# Side-chain substitutions in a minibinder against a Nocardioides monooxygenase

A loop proline, flanked by acidic residues and followed by an arginine-rich strand, marks this site on the antibiotic biosynthesis monooxygenase from Nocardioides. The binder is a 70-residue helical miniprotein. All structures and binding outcomes here come from computation, not from experiment.

Target: MTTRDVVVLMPEFVARPGLGPQLRERLQLLARLSRDEDGCLEYTLLEDPTDPCRFSLYERWADAGALADHDTTSYVREFVASFDQLLDEPLRVRRLRRADGRGAAPAPGCISS

Starting binder: MIKLSPAQIQEAKDTLAFLRNQLPITEKYFDNKAKYMGGATPRDQRLRAQFKQEYLAKIDFLEKLLEANQ

Predicted starting complex, target first:
Amino acid sequence: MTTRDVVVLMPEFVARPGLGPQLRERLQLLARLSRDEDGCLEYTLLEDPTDPCRFSLYERWADAGALADHDTTSYVREFVASFDQLLDEPLRVRRLRRADGRGAAPAPGCISS
Amino acid sequence: MIKLSPAQIQEAKDTLAFLRNQLPITEKYFDNKAKYMGGATPRDQRLRAQFKQEYLAKIDFLEKLLEANQ
Repeated sequence: MTTRDVVVLMPEFVARPGLGPQLRERLQLLARLSRDEDGCLEYTLLEDPTDPCRFSLYERWADAGALADHDTTSYVREFVASFDQLLDEPLRVRRLRRADGRGAAPAPGCISS
Repeated sequence: MIKLSPAQIQEAKDTLAFLRNQLPITEKYFDNKAKYMGGATPRDQRLRAQFKQEYLAKIDFLEKLLEANQ
């Protein structure tokens, strides 16, 4: 177990109209494969109950190296190559940290999306 | 001026690098889509501008934060 920084990502996906089921299947497969990777601490698929085309992942990686290894797998590269055909807008990814990690600088101007 | 710990400085640097890597990926998505569709729709032009502005704003915030802590 590394004591370095856990990497937390929250990607959001918006499928093209009518492609929600296809995107869901691709994300389900991706999640199964990703959970088997060394250094994957969490890989959870989330869906929006009010929008059948909108999905998110909640990802935790043991360190930046584990994430880099994930990004080089054939199944991630193949999925990314499909974005212009499956997605109605580009992937939006947030890089996050745990809020209970104290010492985070105050954010004097919060930016809302 | 907010002073960051060494760990906070490193986290800000990592986040900035992440955002700088994500912006070109977003731009490529719009380039590829415009190629397939024979041009960018007004919707895609607005989305492209919105995504770019959001990334640039976060990048600018982190750049200024890091400059203040050099």

In the starting model, binder residues T26, Y29, F30 and F51 surround that proline, target P90, while binder F18 lies against target L9, V93 and R95. Every substitution is in the binder, and each mutant is compared with the reference, the best design up to that point.

## Helix 1 along the target's strand and loop

T15E with Q22Y is predicted to be advantageous. Binder T15 only grazes target R95, whereas E15 forms a salt bridge with it, as binder E11 now also does. Y22 rests against target V93, which Q22 hardly reaches. Charge pairing and added nonpolar contact are both plausible contributors, although their effects cannot be separated. This mutant becomes the reference.

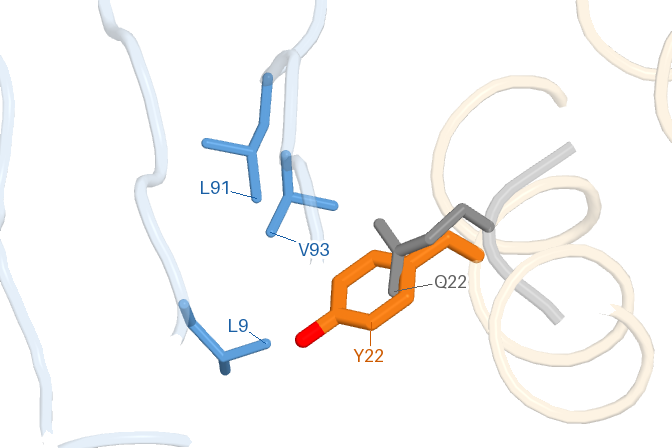
Q22Y beside target L9, L91 and V93, with the old side chain in gray, the new one in orange and target residues in blue. Each close-up shows one of several predicted models, with close polar atoms joined by dashes; only those that persist from model to model count as bonds in the text.

With Q10R and Y29K, predicted affinity falls sharply. Binder Q10 has no persistent target contact, but Y29 lies against target F83, D84, E89 and P90 and hydrogen-bonds to the backbone of L87 and E89. The mutant cannot be placed reliably, so its contacts are unknown. Loss of the tyrosine is the likelier cause, and neither substitution is kept.

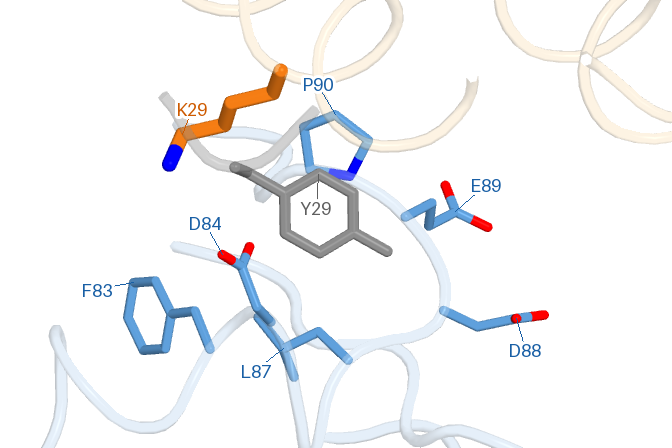
Y29K with target F83, D84, L87, D88, E89 and P90.

E11I is expected to reduce affinity. Binder E11 makes a salt bridge and a backbone hydrogen bond with target R95, while I11 merely brushes target R97. The bridge from binder E15 to R95 also disappears. An uncharged, branched side chain appears poorly suited to this basic patch, and E11 stays.

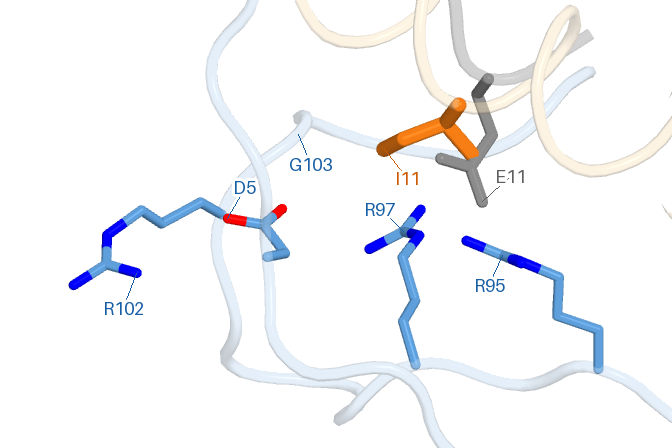
E11I with target D5, R95, R97, R102 and G103.

The modelled interface deteriorates markedly with K33Y. Binder K33 has only marginal contact with target D84 and D88, whereas Y33 lies against target R16 and D84. The added contact does not explain the result, although removing a positive charge near two aspartates may be costly. K33 is retained.

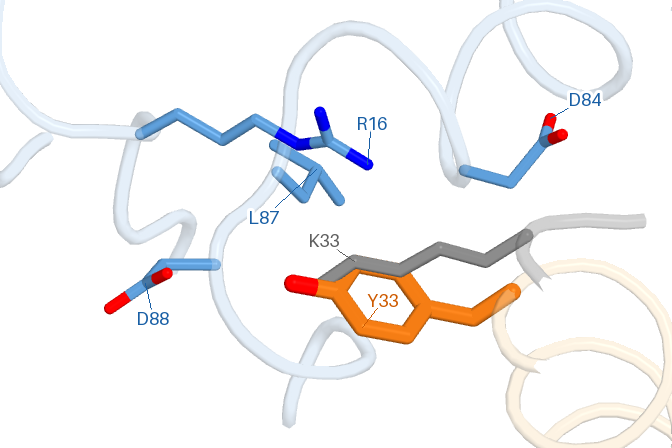
K33Y with target R16, D84, L87 and D88.

Predicted affinity rises with Y36R. Binder Y36 scarcely meets target D84, but R36 forms a salt bridge with it and hydrogen-bonds to its backbone. These interactions apparently outweigh the nearby like charge of target R16. Binder I25 also gains contact with target F83, and binder Y29 adds a hydrogen bond to the target D88 backbone. The reference now includes Y36R.

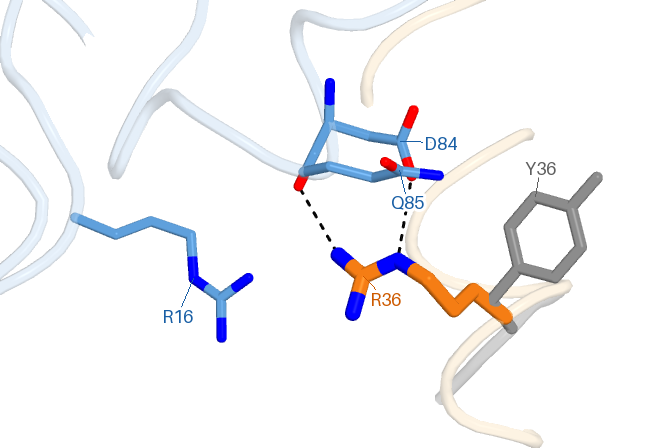
Y36R with target R16, D84 and Q85.

## Both helices around the proline loop

F51M with F61Y is predicted to be damaging. In helix 2, M51 keeps the contacts of F51 with target P90 and R92, while Y61 loses the faint contact of F61 with target P108. Binder F18 also parts from target R94. A flexible methionine may fit the proline less well than a flat ring, but either substitution could be responsible. Both are discarded.

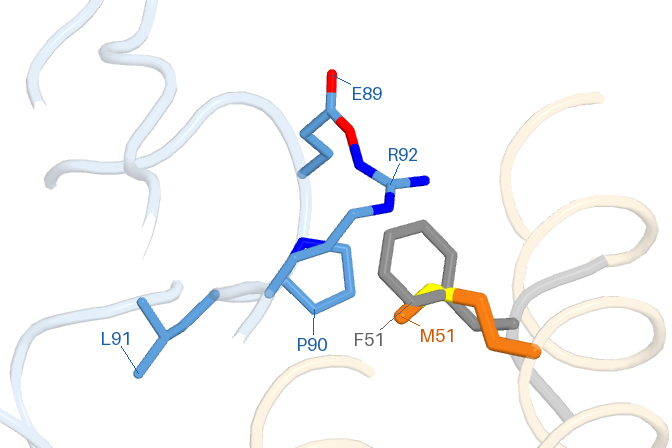
F51M with target E89, P90, L91 and R92.

For Y29F with N32K, predicted affinity decreases. Lacking the hydroxyl, F29 stays against target L87 to P90 but loses the backbone hydrogen bonds and the contacts with target F83 and D84. K32 forms a salt bridge with D84, which N32 simply rests against.

The pose also shifts. Binder E11 trades target R95 for R97, and binder F18 leaves target L9 and R94. Binder Y22 and K33 gain hydrogen bonds to the backbone of target L91 and D88, respectively. The tyrosine hydroxyl may help fix the binder's position, though the pairing leaves this uncertain. The reference stands.

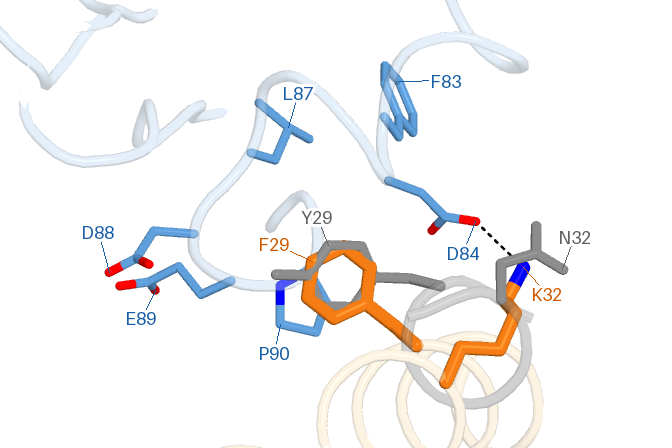
Y29F and N32K with target F83, D84, L87, D88, E89 and P90.

E54N is predicted to be tolerated. Binder E54 forms a salt bridge with target R92, whereas the shorter, neutral N54 has no lasting target contact. The bridge therefore seems to contribute little, as is common for charge pairs exposed to water. With no clear gain, E54 remains.

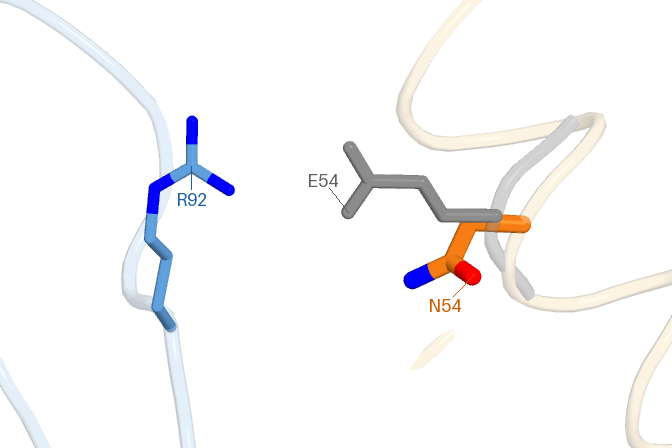
E54N with target R92.

Y29V with N32Y is expected to reduce affinity greatly. No dependable pose emerges to compare with the reference, where binder Y29 spans the target loop and N32 meets target D84. Valine offers neither a ring nor a hydroxyl, which fits the other losses at position 29, although the bulk of Y32 could also interfere. Neither is carried forward.

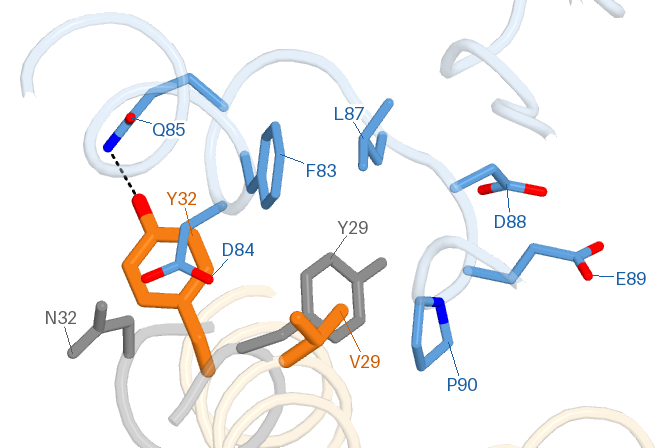
Y29V and N32Y with target F83, D84, Q85, L87, D88, E89 and P90.

With F51L alone, the modelled interface deteriorates. L51 only skims target P90 and R92, both of which F51 covers. Binder R43 loses its salt bridge and hydrogen bond to target D88, and binder F18 loses target R94. New contacts, from binder N21 to target D71 and binder I25 to target V80, apparently do not compensate. Hydrophobicity alone seems insufficient at position 51, and phenylalanine is kept.

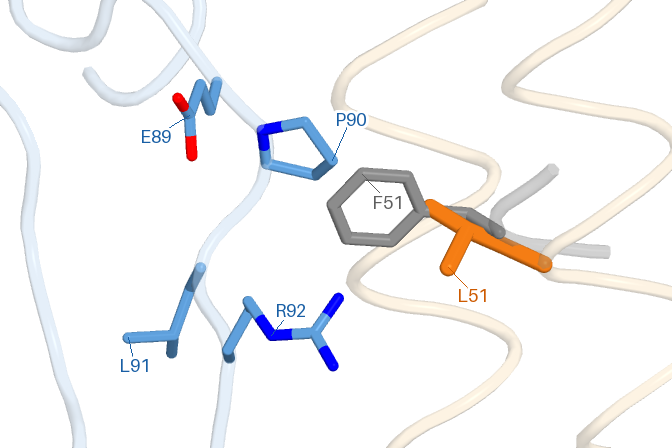
F51L with target E89, P90, L91 and R92.

## The binder's N-terminal region and the strand-facing surface

Predicted affinity increases with I2P and P24E. Neither position holds a consistent target contact before or after. Elsewhere, binder I25 gains contact with target V80, and binder E11 loses its bridge to target R95. These contacts do not readily explain the gain. Removing a proline from within helix 1 may make the helix more regular, but that idea is not tested separately. Both substitutions enter the reference.

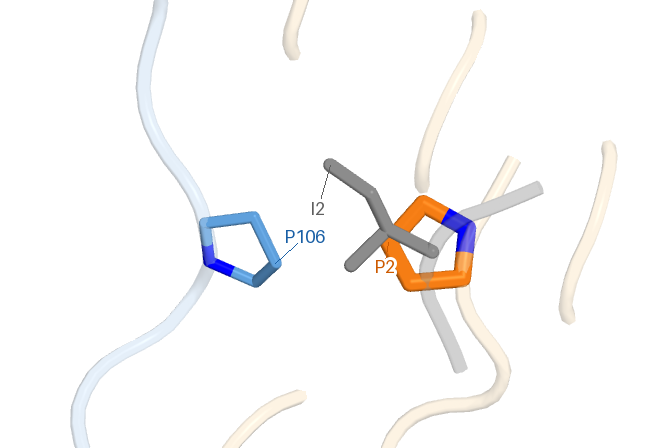
I2P with target P106, the old binder being superposed on the new pose.

F18Y with F30H is predicted to be severely damaging. Y18 keeps the contacts of F18 with target L9, V93 and R95 but exchanges target R94 for L67. H30, like F30, lies against target P90. Binder D14 loses a salt bridge to target R95, while binder Y22 gains a hydrogen bond to the target L91 backbone and binder R43 pairs with target E89. Both substitutions put polar atoms against largely nonpolar surfaces, which may carry a desolvation cost. Both phenylalanines stay.

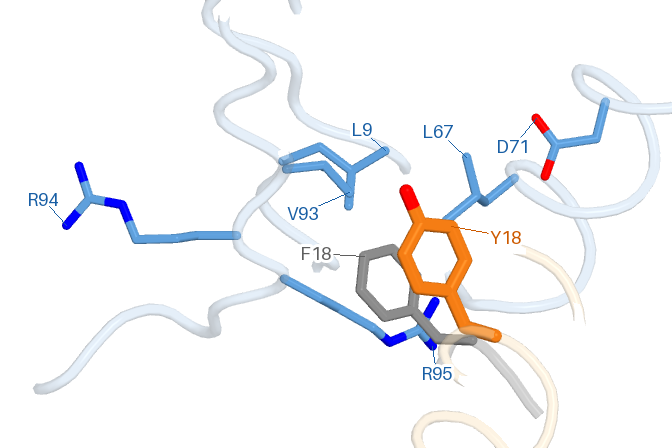
F18Y with target L9, L67, D71, V93, R94 and R95.

Q8M with D14N leaves predicted affinity essentially unchanged. M8 gives up the slight contact of Q8 with target A105, and N14 loses the salt bridge of D14 to target R95, now barely reaching it. Binder E11 regains its bridge to R95, suggesting that neighboring carboxylates can stand in for one another. The mutant is not adopted.

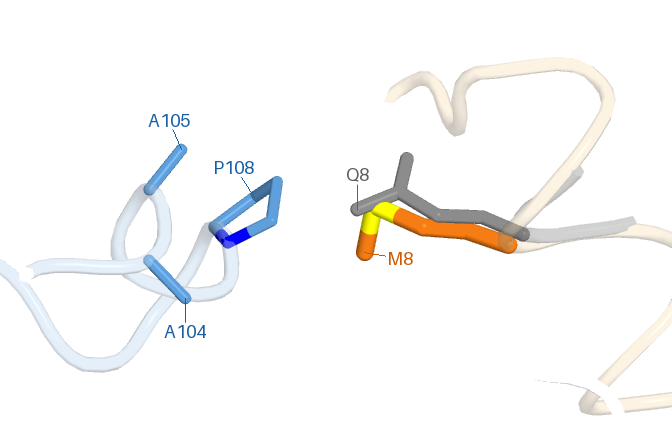
Q8M with target A104, A105 and P108.

The modelled interface is no better or worse with A12E. Neither alanine nor glutamate at this binder position engages the target steadily, so the extra charge seems to find no partner. A12 remains.

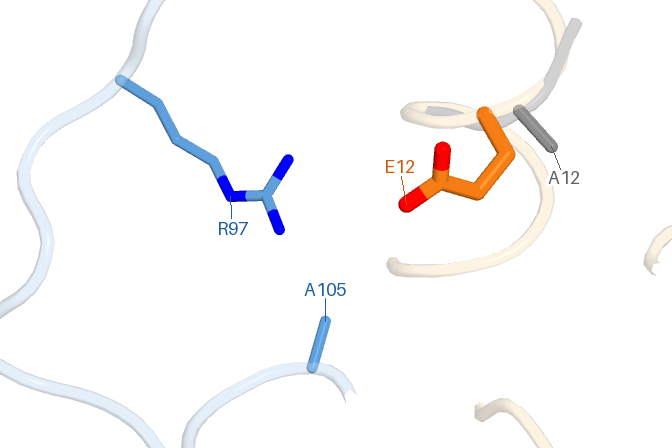
A12E with target R97 and A105.

D14E is predicted to be tolerated. Both side chains form a salt bridge with target R95, whose flexibility probably accommodates either length. The reference keeps D14.

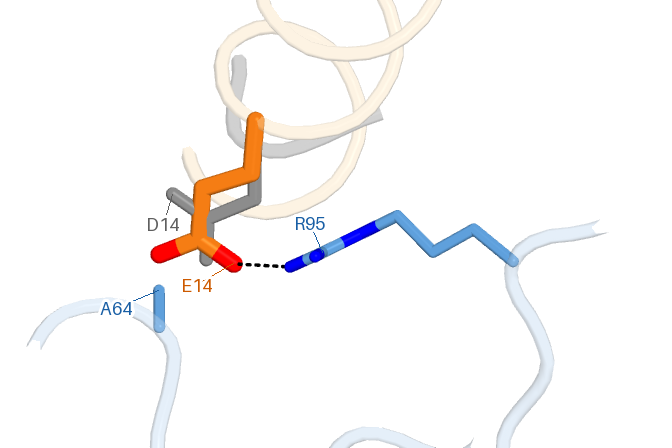
D14E with target A64 and R95.

Predicted affinity falls with L4I and F51D. Binder position 4 makes no regular target contact in either form. D51 retains only a trace of contact with target P90 and, despite its negative charge, forms no salt bridge with target R92. Loss of the ring is the probable cause, consistent with the other mutants at position 51. Neither substitution is kept.

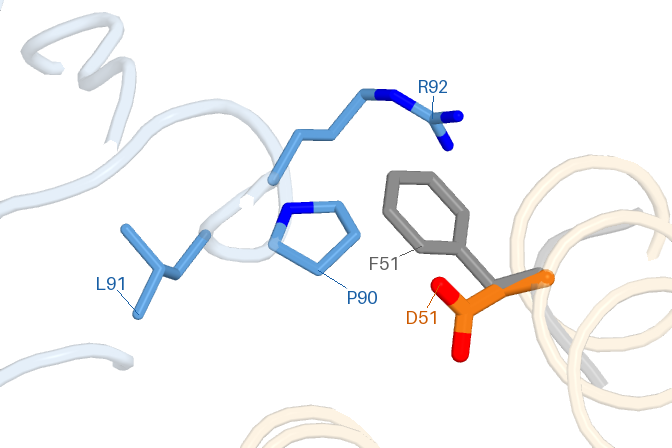
F51D with target P90, L91 and R92.

## What the target asks of a binder

The best design carries I2P, T15E, Q22Y, P24E and Y36R. Its interface is modelled with confidence, and its predicted affinity is far above that of the starting binder.

Final binder: MPKLSPAQIQEAKDELAFLRNYLEITEKYFDNKAKRMGGATPRDQRLRAQFKQEYLAKIDFLEKLLEANQ

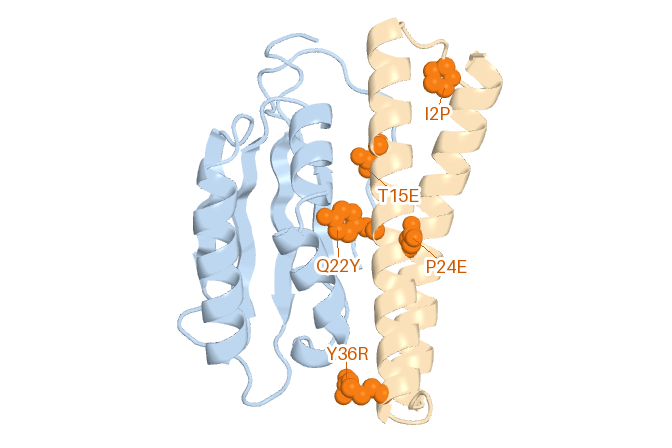
The final complex, with the target in pale blue, the binder in pale orange and side chains that differ from the start as orange spheres.

The predictions favor an aromatic core. Around target P90, this means tyrosine at binder position 29, which also hydrogen-bonds to the loop backbone, and phenylalanine at 30 and 51. Binder F18 and Y22 cover the strand around target V93, and binder I25 meets target V80 and F83. Of the aromatic positions, only 51 is tested in isolation.

Complementary charges flank this core. The models favor acidic side chains at binder positions 11 and 15 near target R95, arginine at 36 for target D84, and retention of lysine at 33, while binder R43 pairs with target D88. Binder positions 12, 14 and 54 appear more permissive.

The predictions argue against replacing Y29 or F51, making F18 and F30 more polar together, or exchanging the charges at 11 and 33 for isoleucine and tyrosine. A proline within helix 1 may also be best avoided, although that evidence comes from a paired substitution.